# A nanobody against the thioesterase THEM4

## The starting design

The starting nanobody (VHH) meets its target, acyl-coenzyme A thioesterase THEM4 from the bacterial division WOR-3, with all three CDR loops. Every structure and binding effect here is calculated, not measured in a laboratory.

Target, possibly a single domain: MPVKNSGNCFACGPNNEHGLRLDIRPNTEGVEFVFTPPARFQGWDGIVHGGIVSTLLDELIAWACSDRGFEAVTGELVVRFRKPLPVGRPVRGIGRIVREKGRLLVGESRLLDEAGETIAEAGGKMMKA

Starting nanobody: EVQLVESGGGLVQPGGSLRLSCTTSTSLFSLYRIGWYRQAPGKQRELVASIVIGIRTYYADSMKGRFTISRDNARNTVFLEMNNLTTEDTAVYYCNAAVRLRGRTFQHYWGQGTQVTVSS

The predicted pose of the binder on its target:
């Protein structure tokens, strides 16, 4: 299934004024970002909504696919929430592809706090489009 | 616009080696990624090896350490060194450059390809 990106992605699209506008860049194992979530992304007061955390983790895996040259659609995302992500504090995201077989790309992503401790992590099964 | 010119293809015996070159019309540092693809008759084009500029190299599993991608920044040239070639490596080899546009979107540029033929 062909897919198209016109810059309106909620996670990284520069044309989505209500999106996260993540600035994701490559690193030696995959991709990364630093992001400071504003309060408008909270669920409980002062705590980033779990759906936003999941979006961050998914986009890291999706971008890792794109970094390798593949457009891919998420088939499965399994998220483990370790601790709350406070609004207003920087979070570092890292993502990579750990296995490739045919049309399947298996990726991993993590969010790290300022001390380098894991806030949340995910594994994903991505299907090449 | 990025122009790519491949060279170095030809006829080689099984077990032999070839070095392909791809020269770009712009600095390699202006690219996000550059690499080599190949297409055998009747088959889909497949990624062989690539460089995310300044960061990382990637090799398709089927190359199994026989192929090496490298670059000469001063000459805006990327190389594919191919060793221990077999008839299954016979294909047209293409250079591809990807320039990051915005978000997760890339503009791709392709060379015209160079033929590699492995036969005894």

Numbering is sequential along each chain, with no antibody scheme. CDR1 lies against target Pro26, Ser66 and Asp67. CDR2 covers the target loop from Pro26 to Gly30 and reaches Asp67, Arg68 and Glu100. CDR3 runs along the target helix bearing Glu59 and Trp63. Each mutant is made from, and compared with, the best design so far, called the current lead.

## The CDR3 loop

Q: Binder Arg100 hydrogen-bonds to the backbone of target Ile24 and rests against Trp63. What does R100S do?

A: The replacement is predicted to be severely damaging. No reliable binding arrangement emerges, probably because serine is too short to supply arginine's contacts.

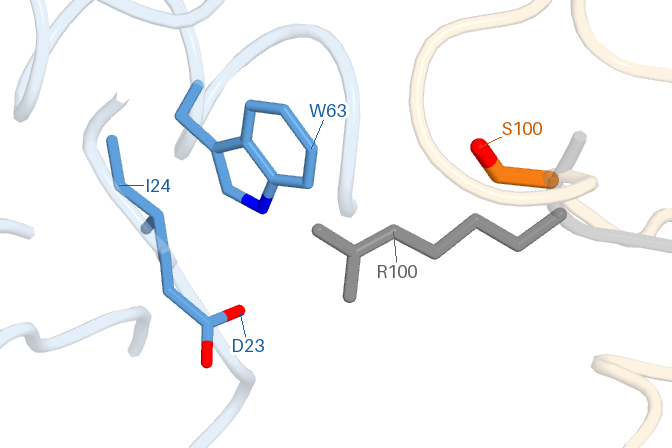
R100S, overlaid on the earlier pose near target Asp23, Ile24 and Trp63, with the old side chain gray, the new one orange and target residues blue. The close-ups each come from a single predicted structure, whose polar contacts are dashed; the text counts only contacts that most of the models share.

Q: Binder His108 has no consistent contact with the target. How does H108N fare?

A: Predicted affinity is higher, and this mutant becomes the current lead. Asn108 makes no consistent contact either, but hydrogen bonds appear from binder Tyr58 to target Arg68 and from binder Thr105 to target Asn5. The effect seems indirect, perhaps through loop positioning.

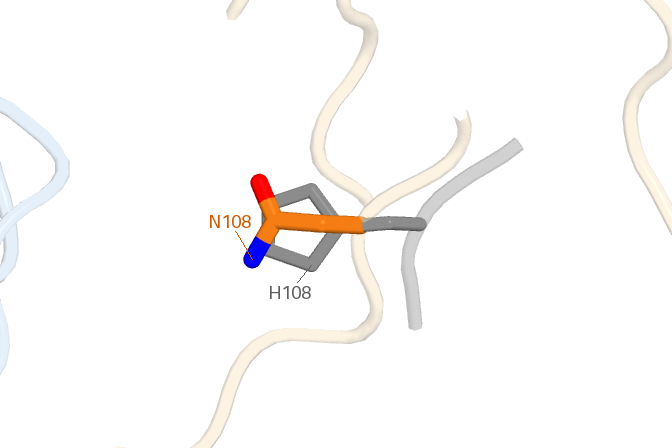
H108N, with no target residue near enough to draw.

Q: Binder Thr105 now hydrogen-bonds to target Asn5. What follows from T105N?

A: The modelled interface improves, and the replacement is carried forward. Asn105 lies against target Asn5 and hydrogen-bonds to both its side chain and backbone. The backbone of binder Arg104 also bonds to Asn5, while binder Tyr32 and Phe106 reach target Trp63. An amide, able to donate and accept hydrogen bonds, plausibly suits this polar loop.

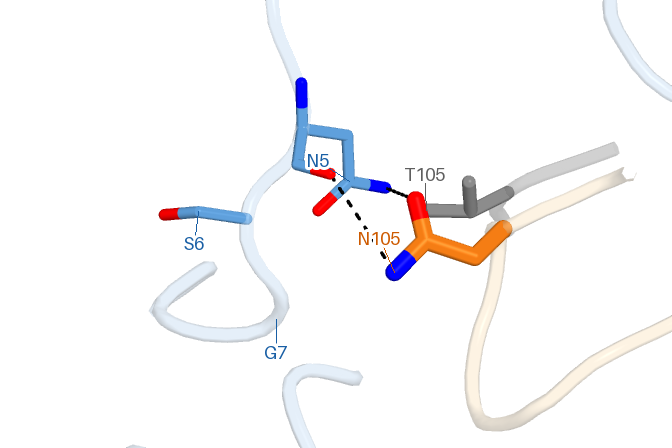
T105N beside target Asn5, Ser6 and Gly7.

## CDR1 and CDR2 around target Pro26

Q: Binder Tyr32 in CDR1 touches target Pro26, Trp63 and Asp67, and hydrogen-bonds to Asp67. What happens with Y32L?

A: By the model, this mutant is much less likely to bind. Leu32 only grazes target Pro26, and binder Arg33 loses its bond to the target's Asp67 backbone. Leucine probably cannot reproduce the fit of tyrosine's ring and hydroxyl.

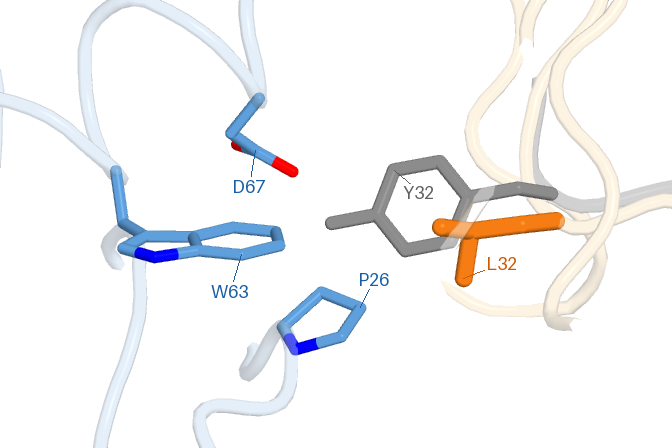
Y32L among target Pro26, Trp63 and Asp67.

Q: Binder Val52 in CDR2 sits against target Pro26. What is the effect of V52S?

A: The calculation disfavors it. Ser52 gives up Pro26 for a hydrogen bond to the target's Asp67 backbone. Binder Ile53 picks up Pro26, but binder Ile55 loses both Pro26 and Asn27. The new bond apparently does not repay the disturbed nonpolar packing.

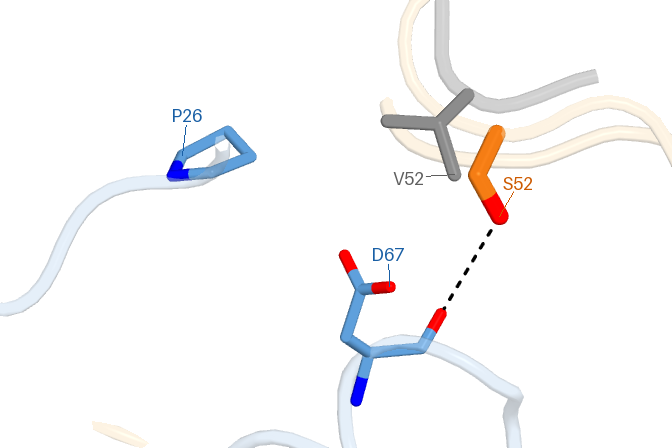
V52S near target Pro26 and Asp67.

## The CDR3 arginines

Q: Binder Arg102 leans on target Pro14. How does R102S compare?

A: It is predicted to be tolerated, with essentially no change, and the current lead stays. Ser102 still touches Pro14, although binder Asn105 loses a hydrogen bond to target Asn5. This contact seems to need neither length nor charge.

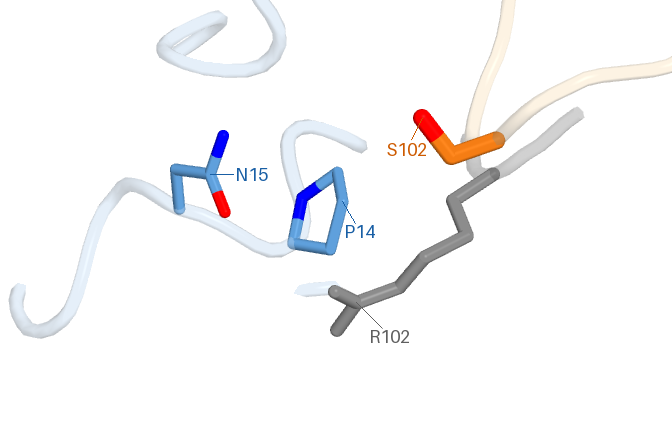
R102S beside target Pro14 and Asn15.

Q: Binder Arg104 forms a salt bridge with target Glu59, lies along Ala62, Trp63 and Ser66, and hydrogen-bonds to Ser66 and, through its backbone, Asn5. What does R104W do?

A: Predicted affinity is lower. Trp104 occupies a different patch, touching target Ile24, Arg25, Pro26, Val31, Trp63 and Asp67 and bonding to the Trp63 backbone. The salt bridge disappears, and binder Tyr32 and Arg100 lose contact with Trp63. The large ring may displace useful neighbors while leaving Glu59 without its partner.

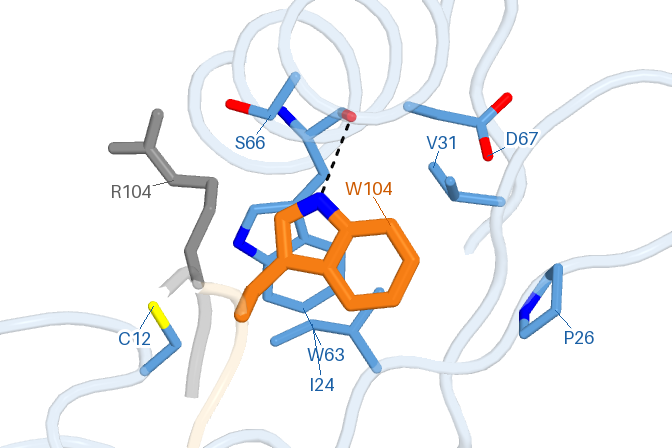
R104W with target Cys12, Ile24, Pro26, Val31, Trp63, Ser66 and Asp67.

## CDR2 and CDR1 near the target helix

Q: In CDR2, binder Ile53 has no consistent target contact, while binder Tyr58 rests on target Arg68 and hydrogen-bonds to it and Glu100. What comes of I53R + Y58E?

A: The pair is predicted to be advantageous and joins the current lead. Arg53 touches target Pro26, and Glu58 forms a salt bridge with target Arg68, despite the like charge of Asp67 nearby. In the framework, binder Tyr37 gains target Arg68 and Phe70, and binder Gln44 gains target Gly102. Binder Asn105 keeps only its bond to the target's Asn5 backbone. Charge pairing may help, but neither replacement can be credited alone.

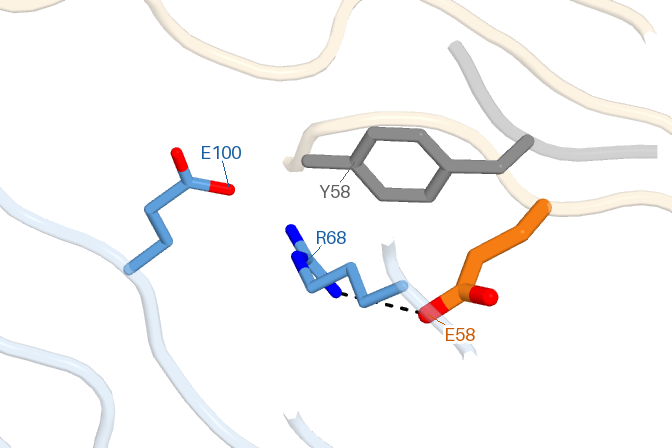
Y58E near target Arg68 and Glu100.

Q: Binder Arg33 in CDR1 hydrogen-bonds to the backbone of target Ser66 and Asp67 and touches Arg68. How does R33Y fare?

A: The calculation strongly disfavors it and finds no convincing placement for the nanobody. Arginine can donate hydrogen bonds to backbone carbonyls near a helix end, an arrangement that a rigid, neutral tyrosine probably cannot copy.

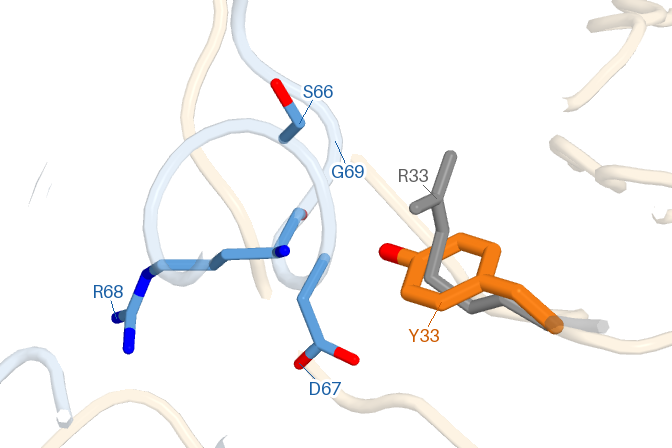
R33Y, overlaid on the earlier pose, by target Ser66, Asp67, Arg68 and Gly69.

Q: Binder Leu31 in CDR1 makes no lasting target contact, and binder Val52 touches target Pro26. What is the result of L31F + V52T?

A: This mutant is far less likely to bind, by the model, which settles on no dependable complex. Added polarity beside target Pro26 would fit the V52S result, but the larger Phe31 could also disturb CDR1.

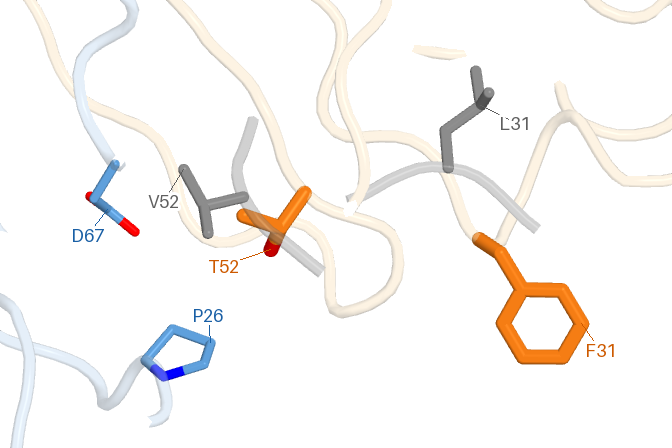
L31F + V52T, overlaid on the earlier pose, near target Pro26 and Asp67.

## CDR3 and CDR1 at target Asn5 and Trp63

Q: Binder Asn105 hydrogen-bonds to the backbone of target Asn5. What happens with N105V?

A: The modelled interface deteriorates. Val105 touches Asn5, but its side chain cannot hydrogen-bond. Binder Arg100, Arg102 and Arg104 also lose bonds to target Ile24, Asn15 and Asn5, respectively, suggesting that asparagine helps position the whole loop.

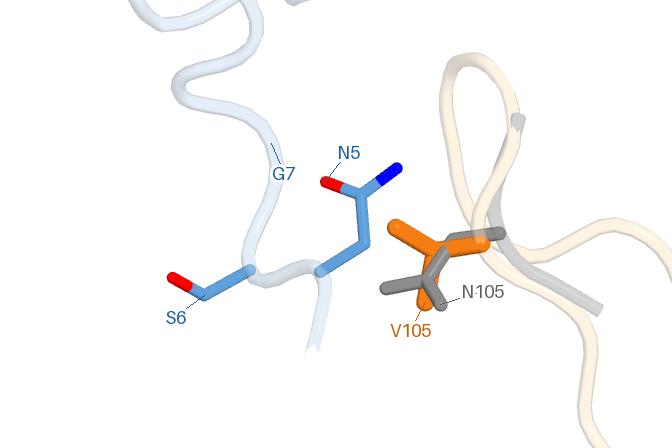
N105V beside target Asn5, Ser6 and Gly7.

Q: Binder Tyr32 touches target Pro26 and bonds to Asp67, while binder Arg100 touches target Trp63 and bonds to the Ile24 backbone. What does Y32L + R100K do?

A: The combination is predicted to be very damaging, and no trustworthy arrangement results. Y32L alone was already costly in the model, so this mutant cannot show whether lysine could stand in for arginine.

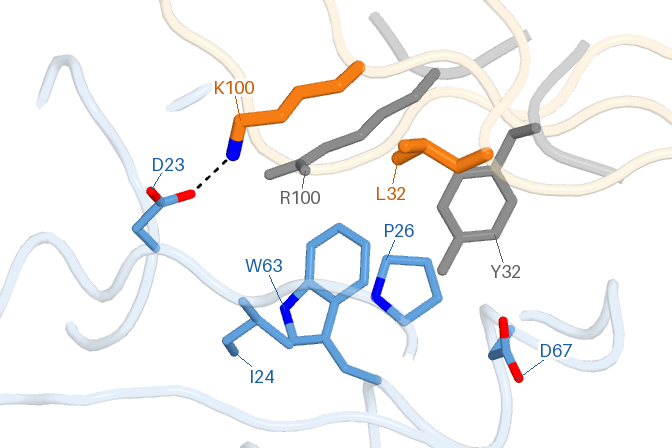
Y32L + R100K with target Asp23, Ile24, Pro26, Trp63 and Asp67.

Q: With binder Tyr32 touching target Pro26 and hydrogen-bonding to Asp67, how does Y32W compare?

A: Predicted affinity is much lower. Yet Trp32 keeps the Pro26 contact and the Asp67 bond, and also touches target Trp63. The contacts do not explain the loss, though both leucine and tryptophan falling short suggests a need for tyrosine's particular shape.

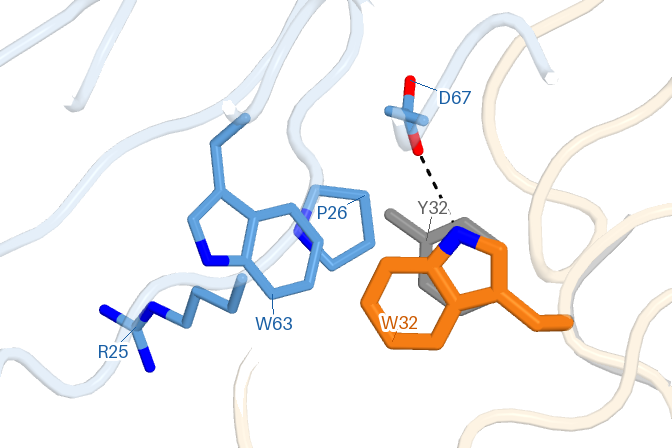
Y32W among target Arg25, Pro26, Trp63 and Asp67.

## Side chains across CDR2 and CDR3

Q: Binder Glu58 pairs with target Arg68 near Asp67, and binder Arg102 touches target Pro14 and hydrogen-bonds to Asn15. What follows from E58F + R102A?

A: The modelled interface deteriorates sharply. Phe58 still touches target Arg68 and Ala102 still touches Pro14, but the salt bridge and Asn15 bond vanish, along with framework contacts from binder Tyr37 and Gln44. The tolerance of R102S points toward position 58, though that was in an earlier lead without the Asn15 bond.

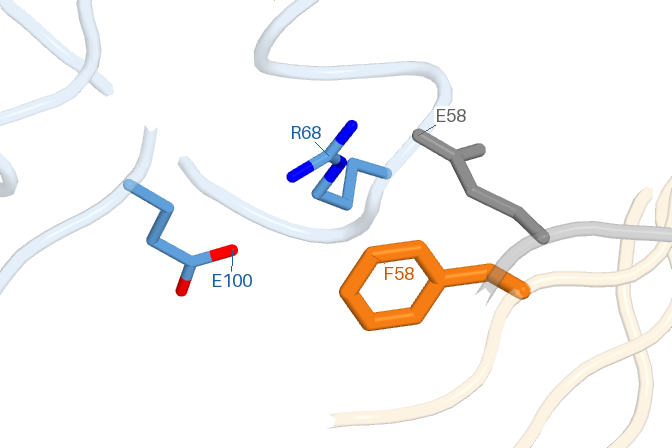
E58F near target Arg68 and Glu100.

Q: Binder Arg100 bonds to the backbone of target Ile24 and rests against Trp63. What is the effect of R100E?

A: It is heavily disfavored by the calculation, which cannot place the nanobody reliably. Like serine, glutamate lacks arginine's reach, and its carboxylate cannot donate a hydrogen bond to a backbone carbonyl. Either shortcoming could contribute.

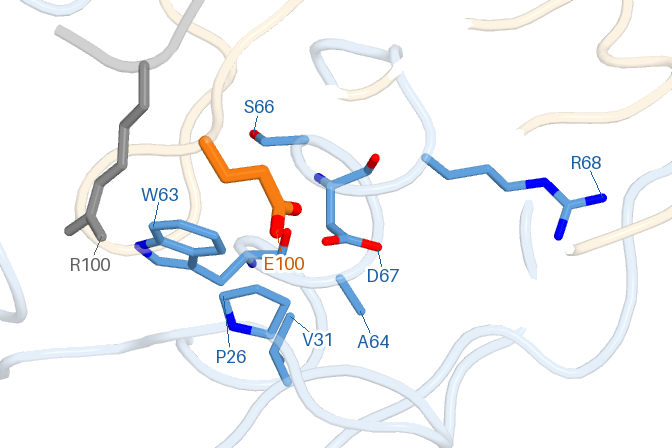
R100E, overlaid on the earlier pose, with target Pro26, Val31, Trp63, Ala64, Ser66, Asp67 and Arg68.

Q: Binder Arg56 in CDR2 lies along target Thr28, Glu29 and Gly30, bonds to the backbone of Asn27 and Gly30, and forms a salt bridge with Asp67. How does R56S fare?

A: Binding becomes much less likely, by the model. Ser56 merely brushes target Asn27 and Thr28, and binder Arg33 loses its hold on target Asp67 and Arg68. Linking this target loop to the helix probably takes a long, positive side chain.

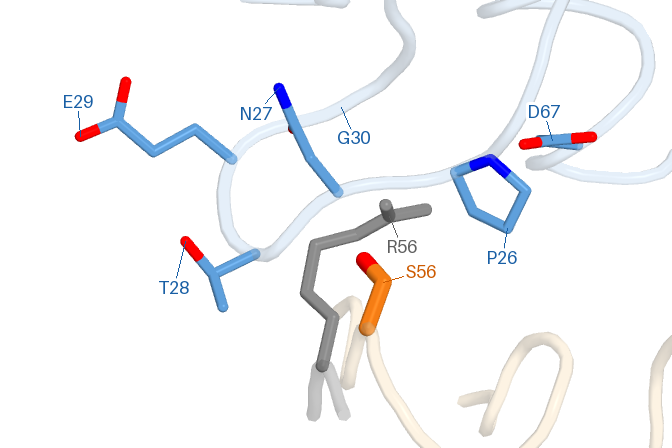
R56S beside the target's Pro26 to Gly30 loop and Asp67.

Q: Binder Ile55 in CDR2 touches target Pro26 and Asn27, and binder Asn105 bonds to the target's Asn5 backbone. What comes of I55R + N105G?

A: Predicted affinity is far lower, with no credible complex. The pair removes a nonpolar side chain from CDR2 and an amide from CDR3, and either loss could be responsible.

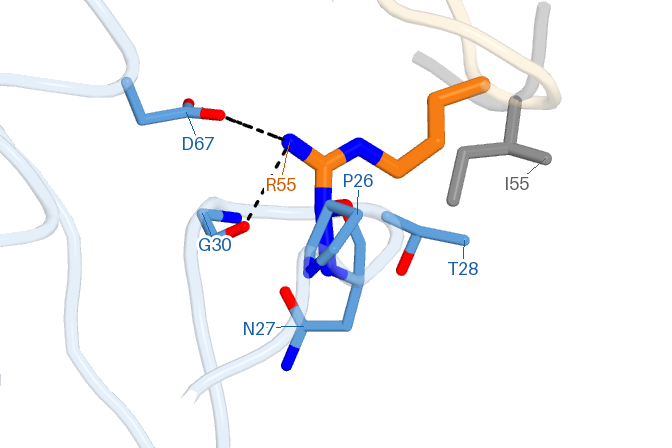
I55R near target Pro26, Asn27, Thr28, Gly30 and Asp67.

## What the target wants

The best design carries I53R + Y58E + T105N + H108N. Its interface is modelled with confidence, and its predicted affinity is far higher than that of the start.

Final nanobody: EVQLVESGGGLVQPGGSLRLSCTTSTSLFSLYRIGWYRQAPGKQRELVASIVRGIRTEYADSMKGRFTISRDNARNTVFLEMNNLTTEDTAVYYCNAAVRLRGRNFQNYWGQGTQVTVSS

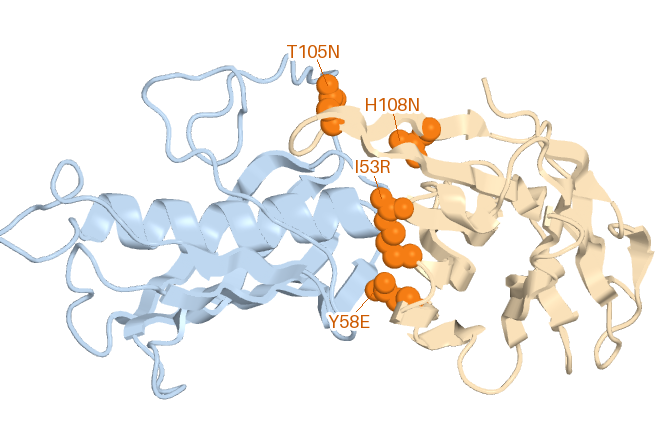
The whole final complex, with the target pale blue, the binder pale orange and side chains that differ from the start as orange spheres.

The predictions favor arginines that meet the target's backbone and acidic side chains: binder Arg33 at target Ser66 and Asp67, Arg56 at the Asn27 loop and Asp67, Arg100 at Ile24 and Trp63, and Arg104 at Glu59. Around target Pro26, they favor tyrosine at binder position 32 and nonpolar valine at 52. Target Asn5 is best served by asparagine at binder position 105.

Binder Glu58, facing target Arg68, and binder Arg53 are favored as a pair. Binder Asn108 appears to help indirectly, and binder position 102 tolerates serine, at least in an earlier lead.

The calculations argue against shortening or reversing the charge of the anchoring arginines, putting bulky rings at binder positions 33 or 104, and replacing binder Tyr32, even with another aromatic. Extra contacts alone are a poor guide, since tryptophan at binder position 32 or 104 touches more of the target yet lowers predicted affinity.